A binder for this site on the human protein SPO16 homolog faces a mixed chemical problem. Nonpolar side chains lie among acidic, basic and hydroxyl groups, and covering the greasy parts can strip water from polar neighbours that then need new partners.

Target sequence: MAESGKEKIKWTTTIIISSSLKSYEVATALENRSHKVRYSDSVENGSIIFSLSGVAFLLMDTKECLLSTEEIFLAKIEKFINIHQNSFLVLSAALHGPEEWKLMFRIQQRFLGCNLRILPVHNTVNAINLMCTIAKTTSKPYIDSICYRMITAKAYIIEQSPVWKTLQKIKLNSDSVNPN

Starting nanobody (VHH) sequence: QVQLQESGGGLVQPGGSLRLSCAASGFDFEYNPMYWVRQAPEKGLEWVSTISDKEGTAYYKDSVKGRFTVSRDNAKNTLYLQMNSLKPEDAAQYYCAKIKSIFSSDDSNDDDPIYRGQGTQVTVSS

Co-folded model of the target and the binder:
């Protein structure tokens, strides 16, 4: 029986996390999953961005509306959507009352027709699993596990390492063999 | 551990002014929205003002707009409330507050949704 070679290579990616989340369990857990985590002060507080998958997550808590105007809450979401084409709102939904339902309805109404999806969660593990599942399923296909590292590290087309040149040959041959 | 300590309260006449301060520690103050709330005797907590994270957009309860100004000094981890034209209905115990997050490892996981200090008393004598 042949061993499943593709199950030996765990999916990993690069994740940009707002510096506001540096002390948070969600950041530690993503590092523990072998993802390359980079912190940024230039993104909205509560942001987790899977740059190679083209998806972005904004972590917010329904309790934020307890002591602030709706204007602040909606303005933060609006700013996030204007920056990221594929936006997800990861919304803590631990409260199961009518005020939570009203808030979700107002968000859905306000951003109707926008590229925003609401993910209600009730704990950090649930949030991490949803984000990673969505990012993995929306990531561009890779040819094989060797080419994945090249694709994730590719920022410019002018990289000149010998490893880089070898992996370019593998990608080029794959494109030639299966043009459909 | 989150700590908040209010100061600057006192007794003033109607139309007078006070400046409240809140010293904050145990969390990343700059990245957290901050709140002023107040409680009069035998009443619930009442929201007064919010200032957003970083250099901060300010928001006010309608009854205090134009009279109160919230500000923050992120280098000193300090929140302020300048209260002008004080009225008898402004008399209360004033608290600065931070909302707890289920995503934060620094925040407690109990049922209380906010951190607040012991507060500072504002009394407006007629």
């Amino acid at each position: 029986m042949a061993e499943s070679g593709k199950e030996k290579i765990k999916w990993t990616t690069t994740i940009i996390i707002s510096s506001s989340l540096k002390s948070y369990e969600v950041a530690t857990a993503l590092e523990n999953r072998s993802h390359k985590v980079r912190y940024s002060d230039s993104v909205e507080n509560g942001s987790i961005i899977f740059s190679l998958s083209g998806v972005a997550f904004l972590l917010m808590d329904t309790k934020e509306c307890l002591l602030s105007t709706e204007e602040i809450f909606l303005a933060k979401i609006e700013k996030f959507i204007n920056i990221h084409q594929n936006s997800f709102l990861v919304l803590s939904a631990a409260l199961h009352g009518p005020e939570e339902w009203k808030l979700m309805f107002r968000i859905q109404q306000r951003f109707l027709g926008c590229n925003l999806r609401i993910l209600p969660v009730h704990n950090t593990v649930n949030a991490i699993n949803l984000m990673c599942t969505i990012a993995k399923t929306t990531s561009k296909p890779y040819i094989d596990s060797i080419c994945y590292r090249m694709i994730t590290a590719k920022a410019y087309i002018i990289e000149q390492s010998p490893v880089w040149k070898t992996l370019q040959k593998i990608k080029l041959n794959s494109d030639s063999v299966n043009p459909n | 551990q989150v700590q908040l300590q209010e100061s600057g309260g006192g007794l003033v006449q109607p139309g007078g002014s006070l400046r409240l301060s809140c010293a904050a520690s145990g969390f990343d103050f700059e990245y957290n929205p901050m709140y002023w709330v107040r409680q009069a005797p035998e009443k619930g907590l009442e929201w007064v003002s919010t200032i957003s994270d970083k250099e901060g957009t300010a928001y006010y309860k309608d009854s205090v707009k134009g009279r109160f100004t919230v500000s923050r000094d992120n280098a000193k981890n300090t929140l302020y409330l300048q209260m002008n034209s004080l009225k008898p209905e402004d008399a209360a115990q004033y608290y600065c507050a931070k909302i707890k997050s289920i995503f934060s490892s620094d925040d407690s996981n109990d049922d209380d949704p906010i951190y607040r200090g012991q507060g500072t008393q504002v009394t407006v004598s007629s």

All structures and outcomes here come from computed predictions, with no affinity ever measured. Residues are numbered sequentially along each chain, not by an antibody scheme, and belong to the binder unless identified as the target's.

In the starting model, CDR3 sets I102 against target S92 and F103 among target Y24, L59, S92 and V121. Several binder residues surround target L67, while CDR2 hydrogen-bonds to target D41 and N45. Each mutant is made from, and compared with, the best design so far, called the working design.

## Mutant 1

What happens when K54R exchanges one positive side chain for another in CDR2?

The mutant is predicted to bind more weakly, so the starting design stays. K54 hydrogen-bonds to the backbone of target D41. Arginine could in principle do likewise, but the mutant has no reliable modelled placement, so contacts cannot explain the loss.

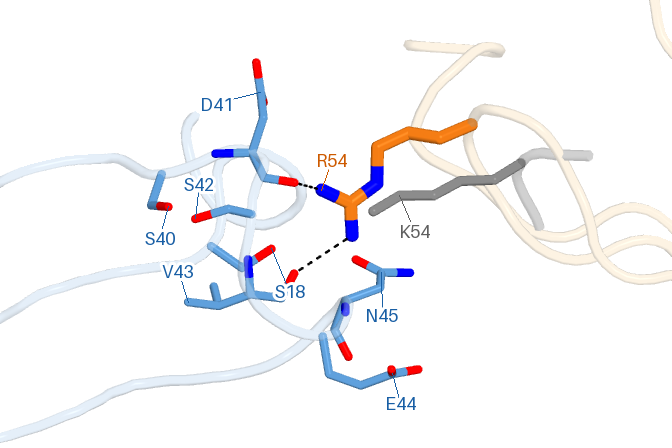
K54R is shown with the old side chain in gray, the new one in orange, and target residues, including D41, V43 and N45, in blue. Throughout, dashed lines are the polar contacts of just the one model drawn; a bond that most other predictions lack is treated as absent in the text.

## Mutant 2

How do Y31H and Y35M in CDR1 fare alongside D106Y in CDR3?

Together they are predicted to weaken binding, and none is kept. Beforehand, Y31 rests against target S19 and S20, Y35 meets target L67, and D106 only grazes target S23. The new complex is too uncertain to inspect. Losing tyrosine packing may matter, but no single substitution can be blamed.

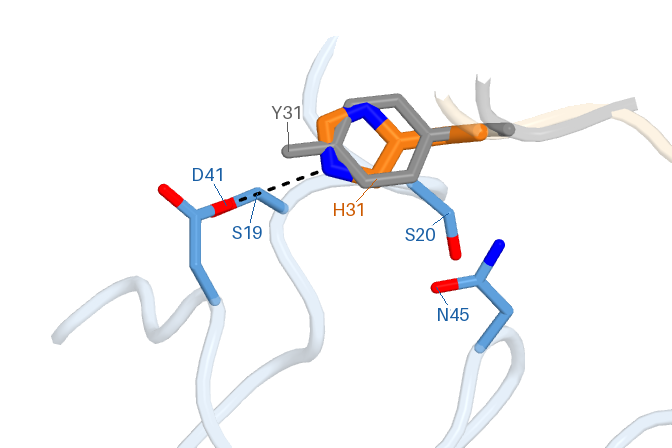
Y31H appears with target S19, S20, D41 and N45.

## Mutant 3

What follows from combining K54R with I102R and F103W in CDR3?

The modelled interface improves greatly, and this becomes the working design. I102 had touched target S92 and made a backbone hydrogen bond to target T124. R102 still meets the serine, but forms salt bridges with target D61 and E100 and a hydrogen bond to target T62, despite the like charge of target K63 nearby.

W103 keeps phenylalanine's partners and also reaches target V90 and A127. Its indole NH, a donor that phenylalanine lacks, bonds to the backbone of target M60. R54 now forms a salt bridge with target D41. Better charge pairing and a fuller pocket plausibly outweigh lost contacts, such as that of I99 with target E64, though this mutant cannot apportion the credit.

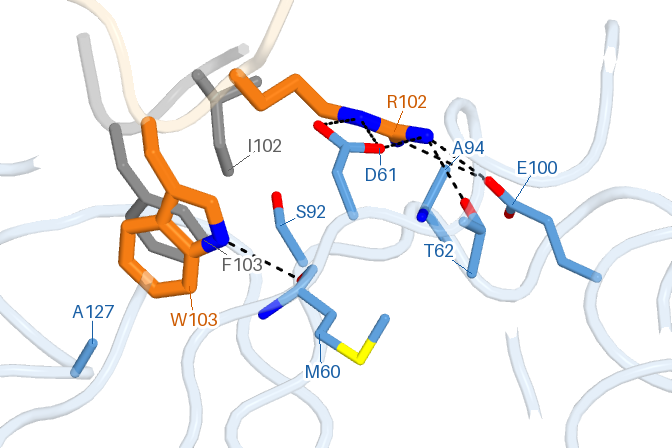
F103W and I102R are drawn among target residues including M60, D61, T62, E100 and A127.

## Mutant 4

How does the design respond to an aromatic ring from I114Y in CDR3?

Predicted binding is probably weaker, and I114 stays. The isoleucine has no stable target contact in this model, whereas Y114 reaches target L67. However, Y35, V37 and W47 all lose their packing against that leucine, suggesting that the ring gains its contact at their expense.

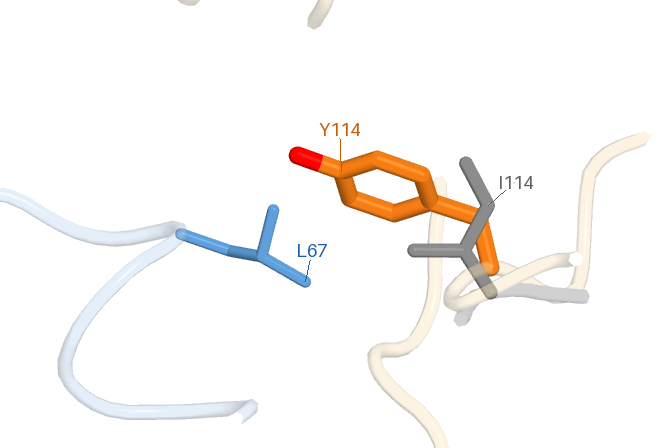
I114Y is shown beside target L67.

## Mutant 5

What does a negative charge from Y31E do in CDR1?

It is predicted to weaken binding sharply, so Y31 remains. The tyrosine lies against target S19 and S20 and hydrogen-bonds to target D41. With glutamate, no dependable binding arrangement emerges. Repulsion from that aspartate is a reasonable inference.

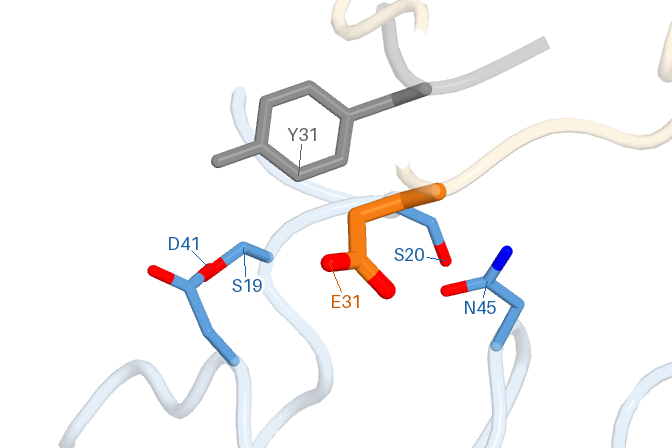
Y31E is pictured with target S19, S20, D41 and N45.

## Mutant 6

And what if Y31L puts an aliphatic side chain there?

Predicted binding is essentially unchanged, and the working design keeps Y31. L31 still covers target S19 and S20, trading the hydrogen bond to target D41 for one from its own backbone to target N45. The aromatic ring and its hydroxyl therefore seem dispensable if an uncharged side chain supplies the packing.

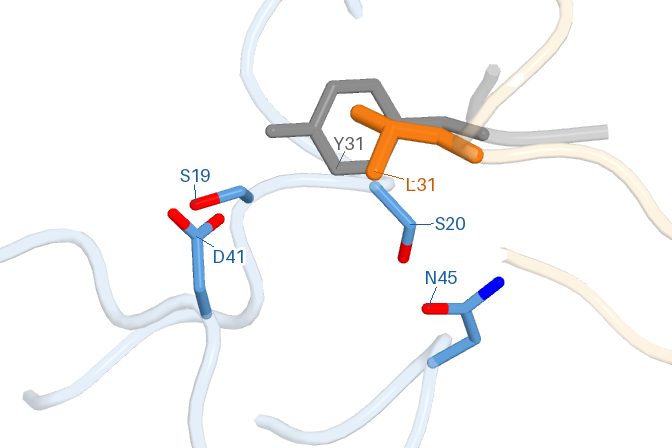
Target S19, S20, D41 and N45 accompany Y31L.

## Mutant 7

What comes of replacing three basic residues through R54H, K100Y and R102Y?

The modelled interface deteriorates severely, and the set is discarded. K100 only brushes target K63, but R54 pairs with target D41, and R102 with target D61 and E100. The mutant cannot be placed with confidence. Neither tyrosine nor a mostly neutral histidine replaces a positive charge, so lost salt bridges are a likely cause.

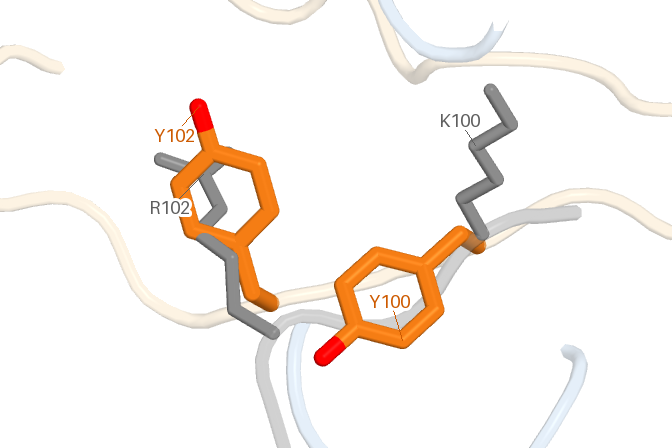
R102Y and K100Y are shown with the old binder laid onto the new pose and no target residue close enough to draw.

## Mutant 8

How does R102Q fare on its own?

This mutant is predicted to bind far more weakly, so R102 is retained. Glutamine can hydrogen-bond, but it is shorter and neutral, unable to reproduce the salt bridges to target D61 and E100. No convincing complex results. This single substitution isolates the arginine's importance and suggests that polarity alone is insufficient.

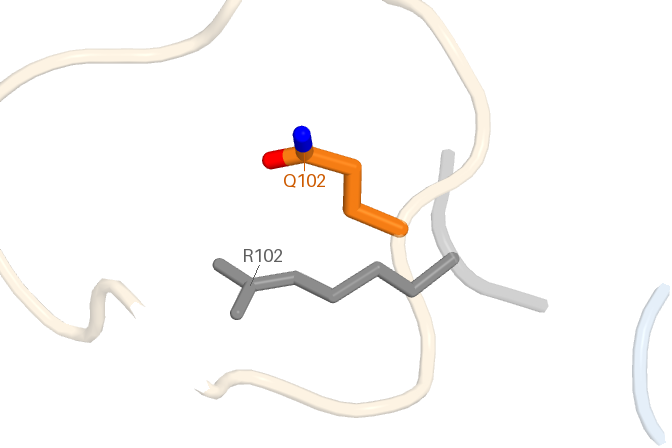
R102Q appears with the old binder superposed on the new pose, with no target residue in drawing range.

## Mutant 9

What is the effect of trimming one carbon from CDR3 with I99V?

The substitution is predicted to strengthen binding slightly and joins the working design. V99 touches target K63 and L67 just as isoleucine does. The smaller branched side chain may fit more comfortably, but the unchanged contacts do not explain the gain.

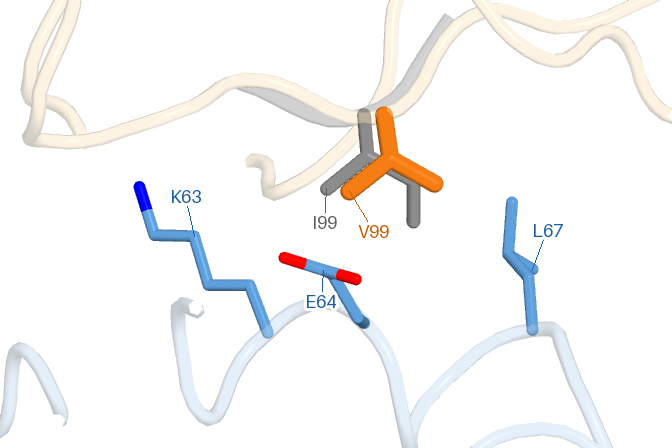
I99V is drawn with target K63, E64 and L67.

## Mutant 10

Where do V99I, R102I and N109G, all in CDR3, take the design?

Predicted binding becomes much weaker, and none is adopted. I102 retains a backbone hydrogen bond to target D61 and contact with target S92, but cannot form salt bridges. I99 adds contact with target E64, while position 109 has no lasting partner before or after. The binder also shifts, and W103 loses target Y24. Given R102Q, removal of the arginine is the likeliest main cause.

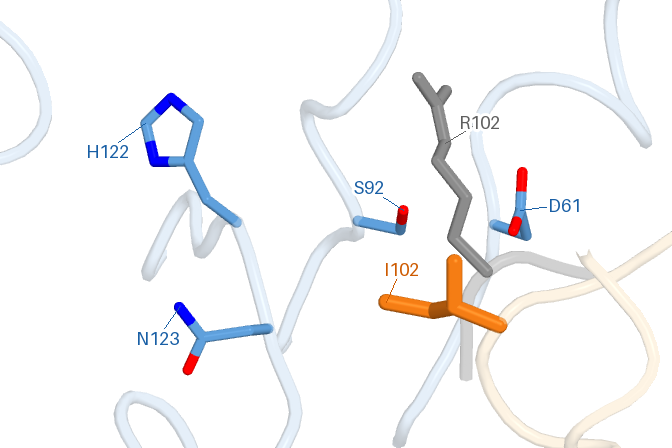
R102I is shown with target D61, S92, H122 and N123, the old binder overlaid on the new pose.

## Mutant 11

What does a positive charge from Y31R do in CDR1?

The modelled interface deteriorates, and Y31 stays. R31 keeps contact with target S19 and S20 and gains a salt bridge to target D41. Yet R54 loses its hydrogen bond to that aspartate's backbone, and Y35 and W47 stop packing against target L67. The two arginines may compete for one acid, so that a new salt bridge costs more than it adds.

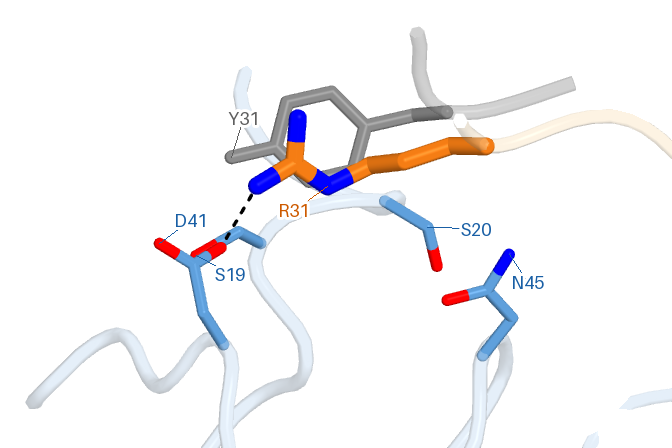
Y31R is displayed alongside target S19, S20, D41 and N45.

## Mutant 12

What happens when P33N in CDR1 accompanies the reversions R102I and W103F?

The combination is predicted to bind more weakly and is set aside. I102 lies against target S92, H122 and N123, without the arginine's salt bridges. F103 gives up tryptophan's contacts with target M60, V90 and A127. N33 merely skims target E64, where proline had no steady contact, which seems little compensation for the losses in CDR3.

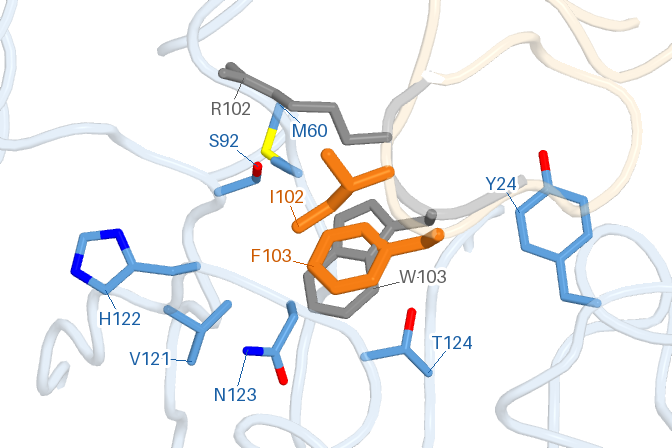
W103F and R102I appear with target residues including Y24, M60, S92, V121 and T124.

## Mutant 13

How does I114Y behave now that the working design carries V99?

The modelled interface is about as good as before, and I114 is kept. Here isoleucine already touches target L67, as does the tyrosine replacing it. Y35 and W47 again lose packing on that leucine, while P113 gains it and Y35 hydrogen-bonds to target E64. The gains and losses appear to cancel.

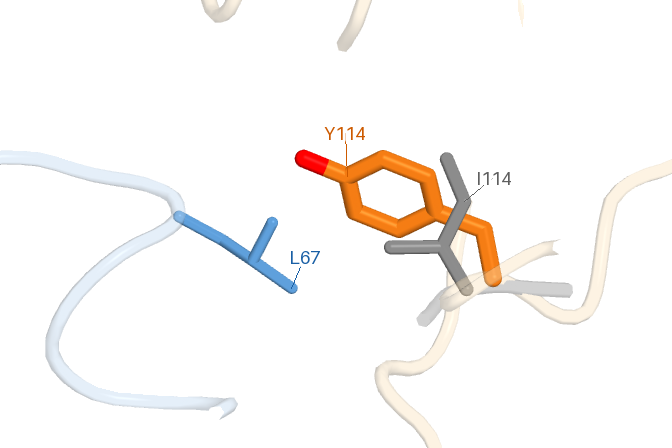
Target L67 is drawn next to I114Y.

## Mutant 14

What results from K100Q, R102N and W103Y together in CDR3?

They are predicted to weaken binding greatly, leaving the working design as it is. K100 has only a glancing contact with target K63, but R102 and W103 are extensively engaged. The mutant's position is unreliable, so the explanation rests on chemistry: asparagine lacks arginine's charge and reach, and tyrosine probably fills the pocket less well than tryptophan.

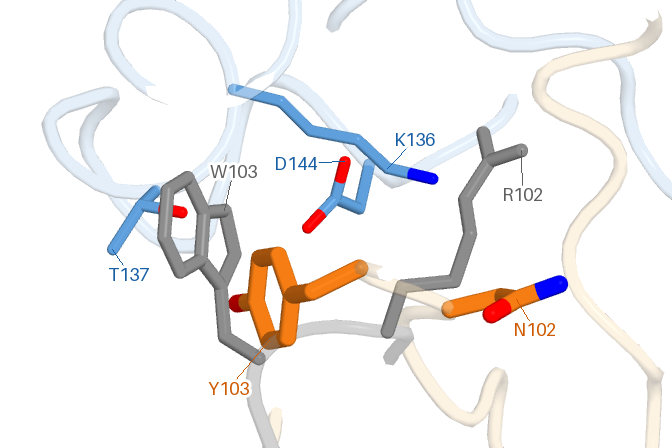
W103Y and R102N are shown with target K136, T137 and D144, the old binder laid onto the new pose.

## Mutant 15

How do P33N, A58P and R102T, one in each CDR, work together?

The mutant is predicted to bind much more weakly and is not carried forward. N33 gains a hydrogen bond to target E64, and position 58 stays without a stable contact. T102 hydrogen-bonds to target D61 and S92, but the salt bridges disappear, and W47 and V99 lose packing against target L67. Neutral hydrogen bonds again seem a poor replacement for the arginine's charge pairing.

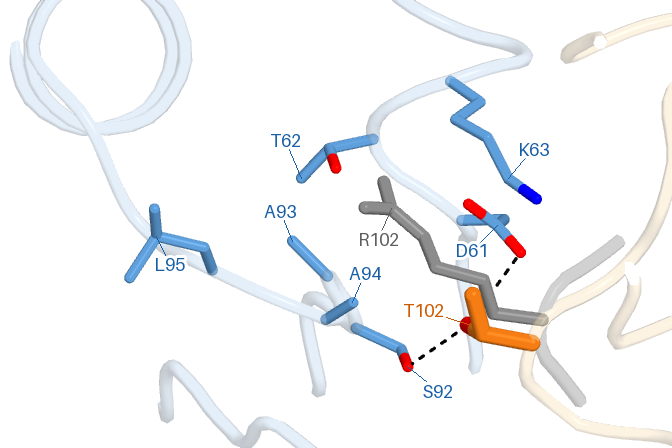
R102T is drawn with target residues including D61, T62, K63 and S92.

## Mutant 16

What does A58P in CDR2 do by itself?

This mutant is predicted to bind slightly more tightly and becomes the working design. Neither alanine nor proline consistently touches the target, so contacts offer no explanation. Proline may steady the backbone beside Y59, which meets target I72. The result also shows how a modest gain can hide within an unfavorable combination.

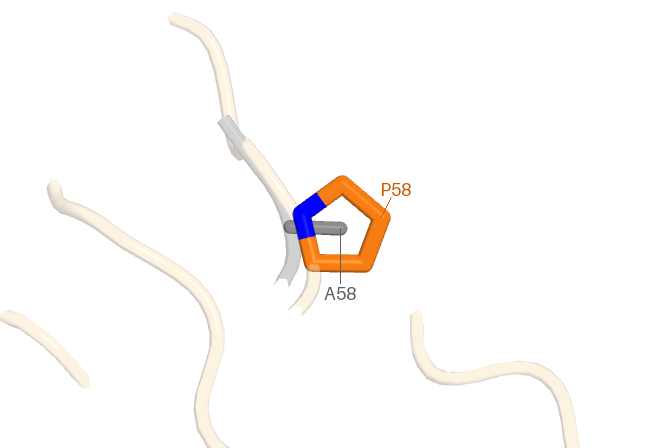
A58P is shown with no target residue near enough to draw.

## Mutant 17

What is the joint effect of R54N, W103T and I114Y?

The modelled interface deteriorates drastically, and all three are dropped. No trustworthy arrangement of the complex remains. Asparagine cannot keep the salt bridge from R54 to target D41, and threonine is probably too small for the pocket W103 occupies. Since I114Y alone, next to target L67, was neutral or probably unfavorable, the other two are the stronger suspects.

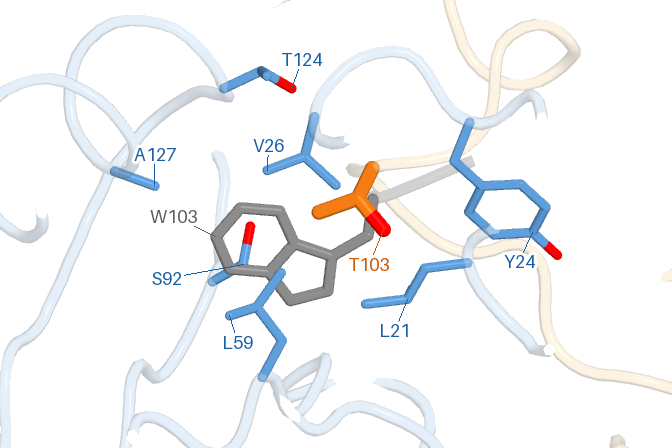
W103T appears with target residues including Y24, L59, S92 and A127.

## The resulting design

The best design overall is mutant 16, which carries K54R, A58P, I99V, I102R and F103W. It is predicted to bind far more tightly than the start, with a confidently modelled interface.

Final sequence: QVQLQESGGGLVQPGGSLRLSCAASGFDFEYNPMYWVRQAPEKGLEWVSTISDREGTPYYKDSVKGRFTVSRDNAKNTLYLQMNSLKPEDAAQYYCAKVKSRWSSDDSNDDDPIYRGQGTQVTVSS

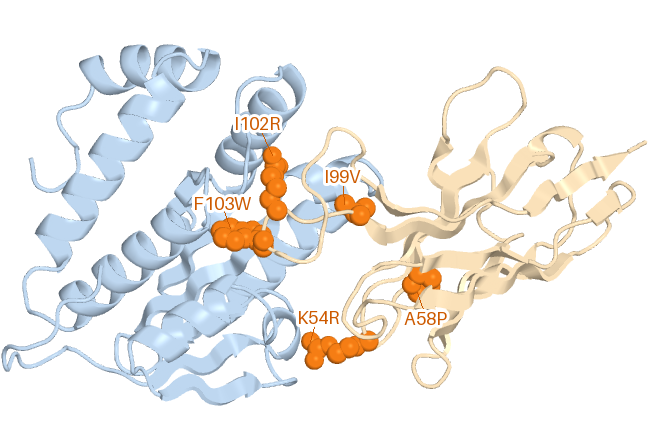
The whole final complex shows the target in pale blue and the binder in pale orange, with side chains that differ from the start as orange spheres.

## What this target wants

The predictions favor a long, positive side chain at 102 beside a large aromatic one at 103. R102 bridges target D61 and E100, and every mutant that replaces it fares worse. W103 fills the pocket lined by target Y24, L59, V90, V121 and A127 while bonding to the backbone of target M60, although its contribution is never tested alone.

Around this pair, the models favor uncharged packing at 31, from tyrosine or leucine, and a nonpolar cradle for target L67 formed by Y35, V37, W47, V99 and I114. R54 pairs with target D41 in the final design, but K54R alone is unfavorable in the starting one, so its value is uncertain. Valine at 99 and proline at 58 bring small predicted gains.

The predictions argue against either charge at 31, neutral replacements for R102, and combinations that shrink W103. They also give no reward to tyrosine at 114, whose contact with target L67 comes with lost packing by other binder residues.